Scientist: The target is a SLOG family protein from Christensenella intestinihominis: MKKYTCCFTGPGPERLPFSMTCRSLRRDFLYERILSAIVEKRKHDHCRTFLCGMDQGADLLCAQAVLELKEEFCASIRLACVLTYPGQAEDWPKKAREQYQSILERADRRIVLQDEETNGCLLAQKRFMIKRSSHLIAVSNGIYGGLPAYAVDYARKRGLSITVIEPALPSGHIL

The starting nanobody, numbered sequentially: QVQLQESGGGLVQPGGSLRLSCAASGTGGNLILAGWYRQAPGKERELVASIVGDDHTKYAESVEGRFTISRDNVKNTLYLQMNSLKPEDTAMYYCRDRVSDSWGQGTQVTVSS

Structure prediction before any mutation:
Amino acid sequence: MKKYTCCFTGPGPERLPFSMTCRSLRRDFLYERILSAIVEKRKHDHCRTFLCGMDQGADLLCAQAVLELKEEFCASIRLACVLTYPGQAEDWPKKAREQYQSILERADRRIVLQDEETNGCLLAQKRFMIKRSSHLIAVSNGIYGGLPAYAVDYARKRGLSITVIEPALPSGHIL
Amino acid sequence: QVQLQESGGGLVQPGGSLRLSCAASGTGGNLILAGWYRQAPGKERELVASIVGDDHTKYAESVEGRFTISRDNVKNTLYLQMNSLKPEDTAMYYCRDRVSDSWGQGTQVTVSS
């Protein structure tokens, strides 16, 4: 049900203020804010389905947060992974590929949109998720463009409820 | 690293009550995903209660109905209210932040007549 579906968007690892390969306070603070946003969507908006594009970077943190909440506290929430094509992660660094695969094995649903990579497949992925959602949790600094900024604008035009998480802010800040 | 500070342990008679507190300090986190654990001498550390946010809780069967975990969003402090204490509750009690996988130093709870 679209009303109870939330999707994610966020930057790749190059736009994050921390390394995805090392534990850090900044990574932990972002993860805490992602957890808080998911809890609020479940509690106040009754969201049960969370769609994630599984892009390298912030998306993997978002997916991991859904799985941790589902497995520890709330069997009523589910992760659906929306993949562009089967080889989406084949060229990623080893550690990112391992995290991606671990998440896919634990996800409730896997949706593969097309057989092969094409120009525009990432755009199509964002549109697919947003069209099927009433809520968006966006990891964004609000300044730079690209696919995350496009996704936020598209969601706004379609009337989604949007929660923005600034990756550089200390824990406890949710816009 | 998130630094956690437990307090509120002590000696209490059977049937008594204690309230444990755990505060994150320094550049600490918000304890959104946290729990209380305990370890009696010669036993493995076990989960007592866990919480996400301020209202999703889980309890060990041995403490359900007697213990209440809670979290103060403003203070970023985790609490464990322990009522109807029994000698079997005697242990070192630890706070854990599951996000950073950080532990506090522990606070001793001793239930003895």

Colleague: All structures and effects here are computed predictions of the interface, not measurements.

Scientist: What does G28W + L33R do in the binder's CDR1?

Colleague: It is predicted to be very damaging, leaving no reliable binding mode. G28 only grazes target F29, while L33 lies against target L35, E68 and F73. Burying charge in that largely hydrophobic patch could be costly, though tryptophan's bulk may also matter.

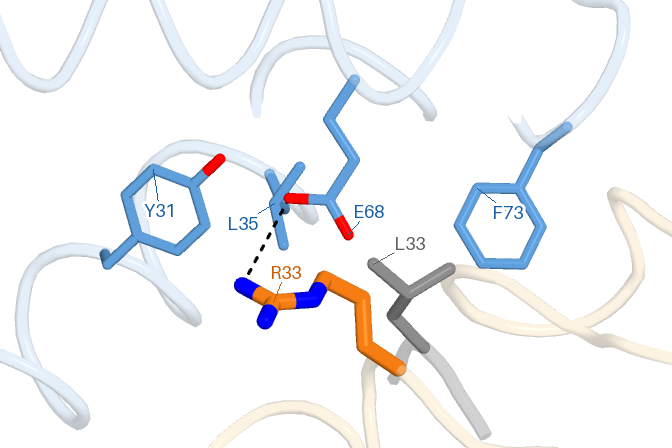
Binder L33R near target Y31, L35, E68 and F73, with the old side chain gray, the new orange and target residues blue. Dashes in these pictures mark polar contacts in a single prediction; the text counts only contacts that most of the models share.

Scientist: And D55F + K58L, in CDR2?

Colleague: A large predicted loss, with no dependable placement. D55 brushes target K43, and K58 hydrogen-bonds to the target's E72 backbone and leans on F73. Leucine's side chain cannot donate that bond, which may contribute.

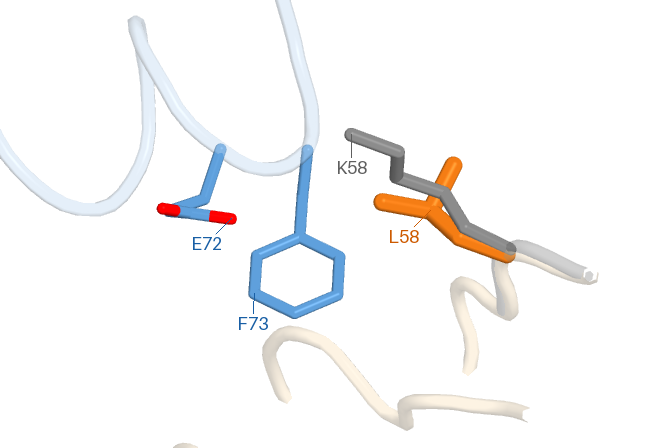
K58L overlaid on the template's pose, beside target E72 and F73.

Scientist: What about I32M + V99T + S100N?

Colleague: This mutant is predicted to be severely damaging, and its position is uncertain. I32 meets target L35 and S36. In CDR3, V99 touches target D28 and E32, and the backbones of V99 and S100 hydrogen-bond to target R23. The new side chains may disturb that fit.

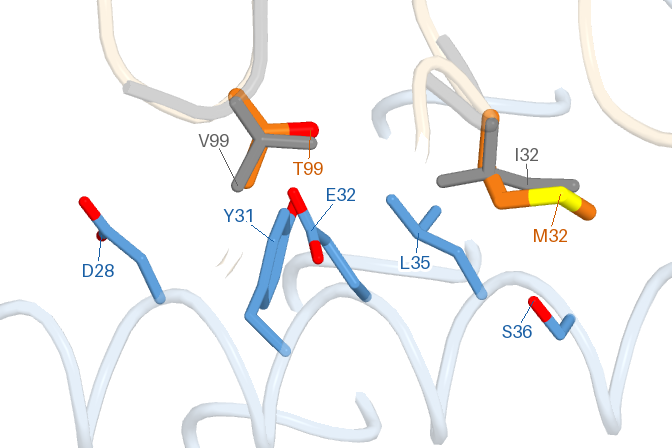
V99T and I32M on the template's pose, near target D28, E32, L35 and S36.

Scientist: How does V52T + R98W + V99I fare?

Colleague: The predicted loss is large, without a trustworthy complex. Threonine brings polarity where V52 meets target L69 and F73, tryptophan cannot make R98's salt bridges to target E68 and E72, and isoleucine enlarges position 99. Any could be responsible.

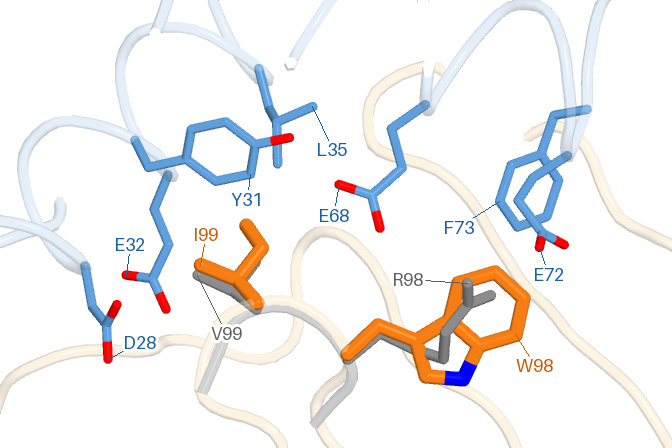
V99I and R98W on the template's pose, near target D28, E32, E68 and E72.

Scientist: And G28L + G29A?

Colleague: Strongly damaging, by prediction, with no clear docking. Both glycines skim target F29, and G29 also skims target E32. Replacing them together might restrict CDR1's backbone, but such faint contacts explain little.

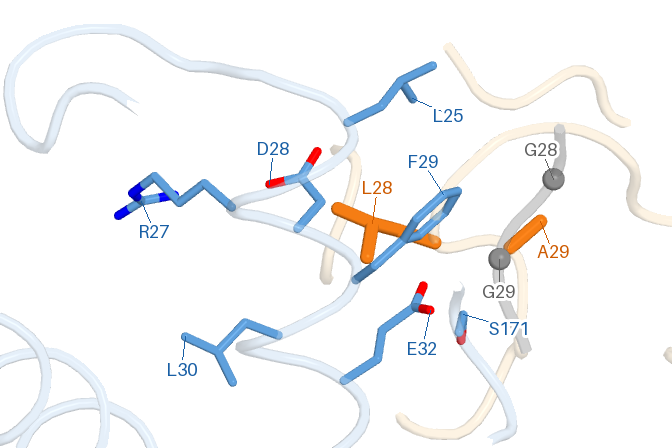
G28L and G29A on the template's pose, near target L25, F29 and E32.

Scientist: What happens with G28L + L33F + R98K?

Colleague: It brings a large predicted gain and becomes the template. L28 now rests against target F29, F33 lies along target E68 and E72, and K98 gives up arginine's salt bridges. Binder T27 and H56 gain hydrogen bonds to target H173 and the E72 backbone, respectively. Added nonpolar surface plausibly helps, but no substitution is isolated.

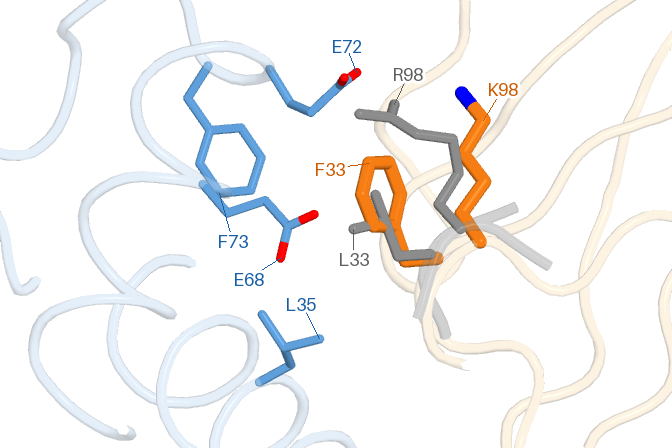
L33F and R98K beside target L35, E68, E72 and F73.

Scientist: From there, G29A + G53S + H56S?

Colleague: That is predicted to be damaging. A29 makes no lasting contact, and S53, like glycine, only grazes target V39. S56 stays against target F73 but trades histidine's bond to the target's E72 backbone for one to R42. Binder T27 and N30 lose bonds to target H173 and S36.

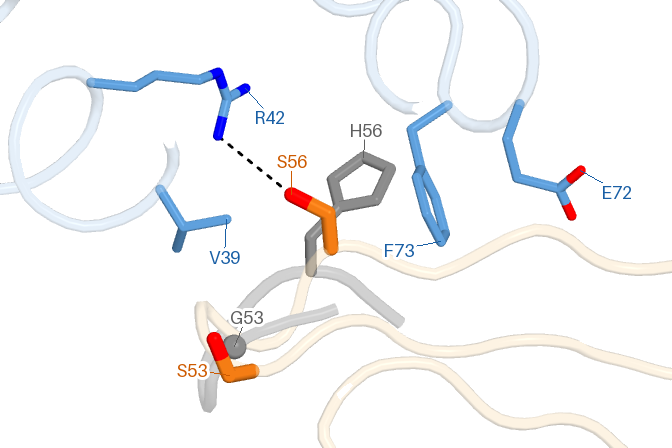
H56S and G53S near target V39, R42, E72 and F73.

Scientist: What of G53F + S100H + D101T?

Colleague: A heavy predicted loss, with no convincing placement. G53 sits by target V39, where a ring may not fit. The CDR3 substitutions could also unsettle target R23, which bonds to S100's backbone and brushes D101.

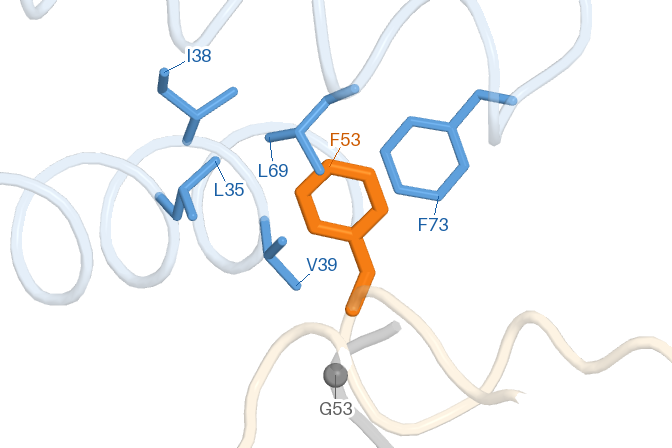
G53F on the template's pose, near target L35, V39 and F73.

Scientist: And I32V + G53S?

Colleague: The pair is predicted to be very damaging. The shorter V32 meets target E32 instead of L35 and S36, while S53 skims target V39 and E40. Binder T27 and N30 lose hydrogen bonds, suggesting a loosened CDR1.

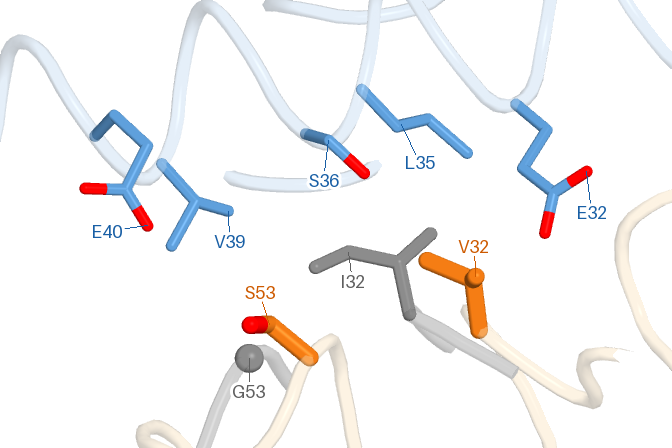
I32V and G53S near target E32, L35, S36 and V39.

Scientist: What about G53S + H56S?

Colleague: This is predicted to be advantageous, and becomes the template. S53 still only brushes target V39, and S56 bonds to target R42 instead of the E72 backbone. Binder S50 gains a hydrogen bond to target E72, and F33 reaches target F73. The earlier triple mutant differs only by G29A, so alanine is unfavorable in this setting.

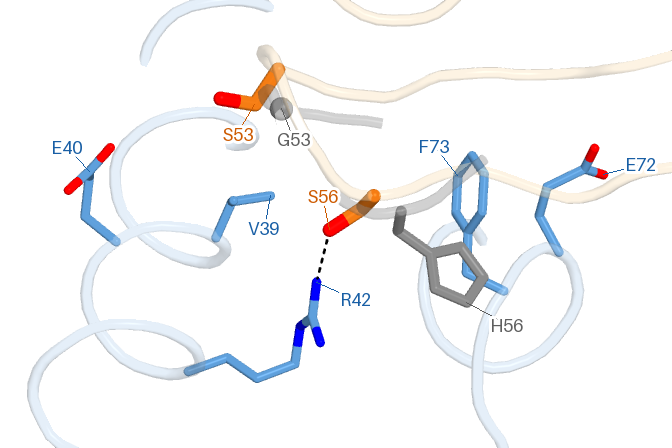
H56S and G53S beside target V39, R42, E72 and F73.

Scientist: How does N30F + F33I + S100G do?

Colleague: The predicted loss is large, and the binder shifts. F30 loses asparagine's backbone bond to target E32. I33 keeps target E68 and E72 and adds L69, but lets go of L35 and F73, which the ring may span better. G100 retains the backbone bond to target R23.

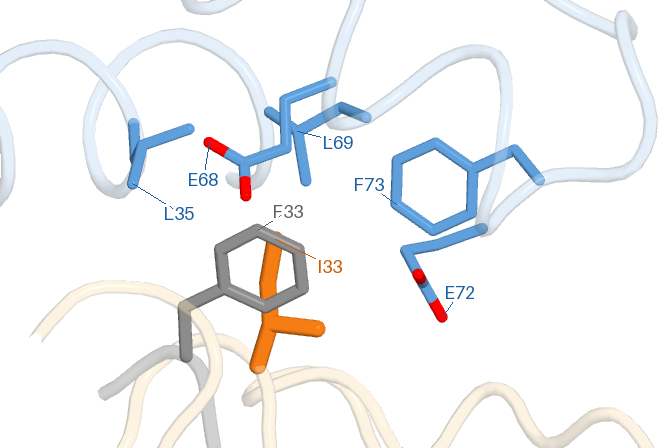
F33I near target L35, E68, L69, E72 and F73.

Scientist: And L28F + S50R?

Colleague: It is predicted to be highly damaging, with no reliable arrangement. L28 nestles among target L25, F29, L169 and H173, while S50 bonds to target E72 and touches F73. Either larger side chain could crowd its site.

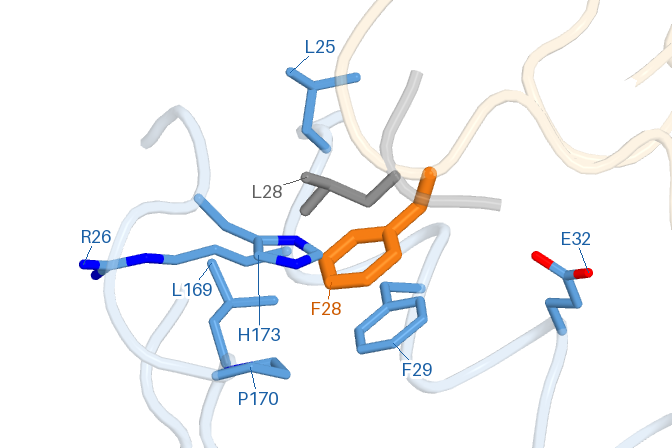
L28F on the template's pose, among target L25, F29, L169 and H173.

Scientist: What does L28I + I32V + K98R give?

Colleague: A large predicted loss, with the binder displaced. I28 keeps target L25 and F29 but loses L169 and H173, and V32 loses target S36. R98 forms salt bridges with target E68 and E72, where lysine reached only E72, yet binder F33 leaves both. An extra salt bridge apparently cannot offset the rearrangement.

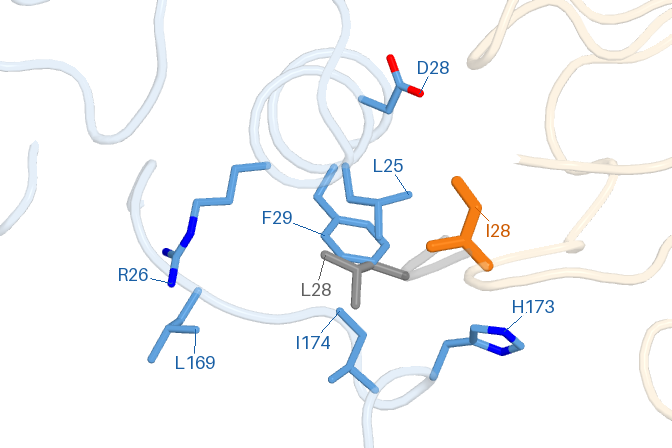
L28I near target L25, F29, L169 and H173.

Scientist: And F33Y + S56V?

Colleague: These are predicted to be tolerated, with little net change, so the template stays. Y33 keeps target L35 and F73, loses E68 and hydrogen-bonds to E72. V56 exchanges the bond to target R42 for contact with F73. The trades may cancel out.

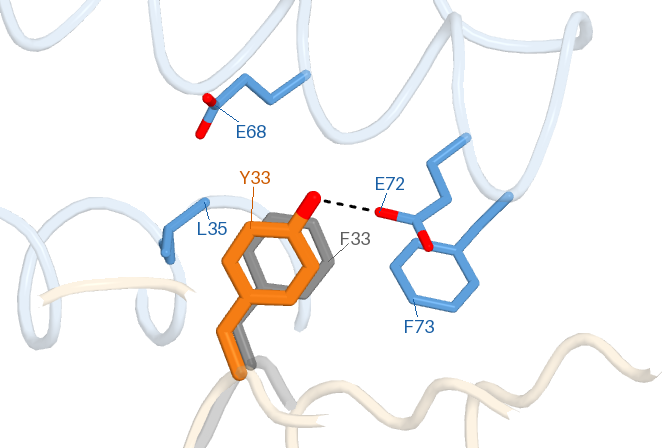
F33Y beside target L35, E68, E72 and F73.

Scientist: What about G29A + I32V + D55G?

Colleague: The mutant shows a predicted gain and becomes the template. A29 loses glycine's faint contacts, V32 keeps target E32 but not S36, and G55 gives up a salt bridge to target K43. Binder T27 and L28 gain contacts with target L25 and D28, respectively. G29A and I32V previously appeared only in losing mutants, so context seems to matter. Glycine might relax CDR2, but the contacts leave the gain unexplained.

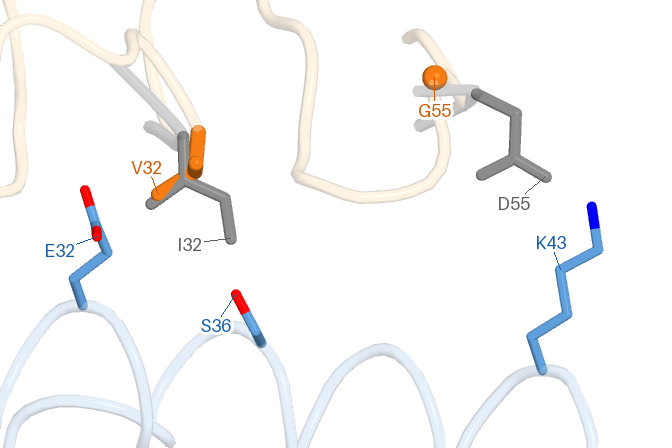
I32V and D55G near target E32, S36 and K43.

Scientist: And T27F + K58M + R96Y?

Colleague: That is predicted to be very damaging, leaving the placement unresolved. T27 touches target L25, K58 leans on target F73, and R96 forms a salt bridge with target E72. Removing two positive charges near that glutamate may be the problem.

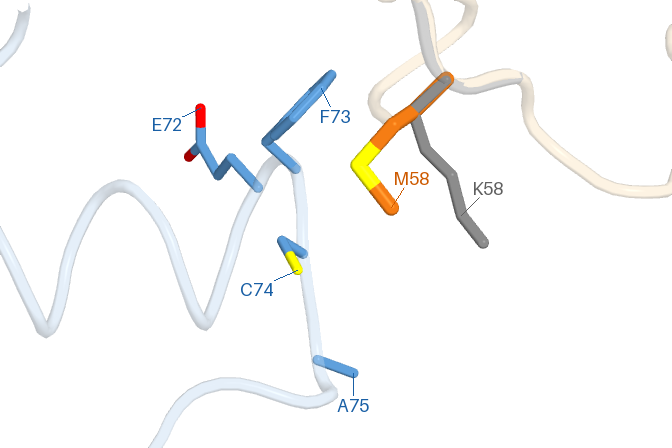
K58M on the template's pose, beside target E72 and F73.

Scientist: Which design is best overall?

Colleague: The one carrying G28L + G29A + I32V + L33F + G53S + D55G + H56S + R98K. It is predicted to be far better than the start, with a confidently modelled interface.

Its sequence is: QVQLQESGGGLVQPGGSLRLSCAASGTLANLVFAGWYRQAPGKERELVASIVSDGSTKYAESVEGRFTISRDNVKNTLYLQMNSLKPEDTAMYYCRDKVSDSWGQGTQVTVSS

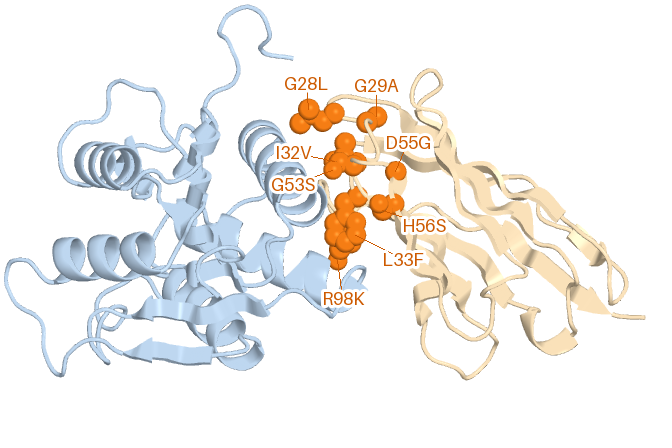
The final complex, with the target pale blue, the binder pale orange and side chains differing from the start as orange spheres.

Scientist: What does this target want from a binder?

Colleague: The predictions favor nonpolar contact with its helices, flanked by complementary charges. That means leucine at binder 28 against target L25 and F29, an aromatic ring at 33 by target L35, E68 and L69, and valine at 52 against target V39 and F73. Binder R96 and K98 suit the acidic patch of target E68 and E72, while D54 and D101 pair with target K43 and R23. Binder N30 bonds to target E32, V99's backbone holds target R23, and K58 flanks target F73.

They favor small residues at binder 50, 53 and 55. They disfavor mutants with large side chains at 50 or 53, aromatics at 28 or 30, arginine at 33, or no positive charge at 58, 96 or 98. Those substitutions all came in combinations, so each warning is an inference.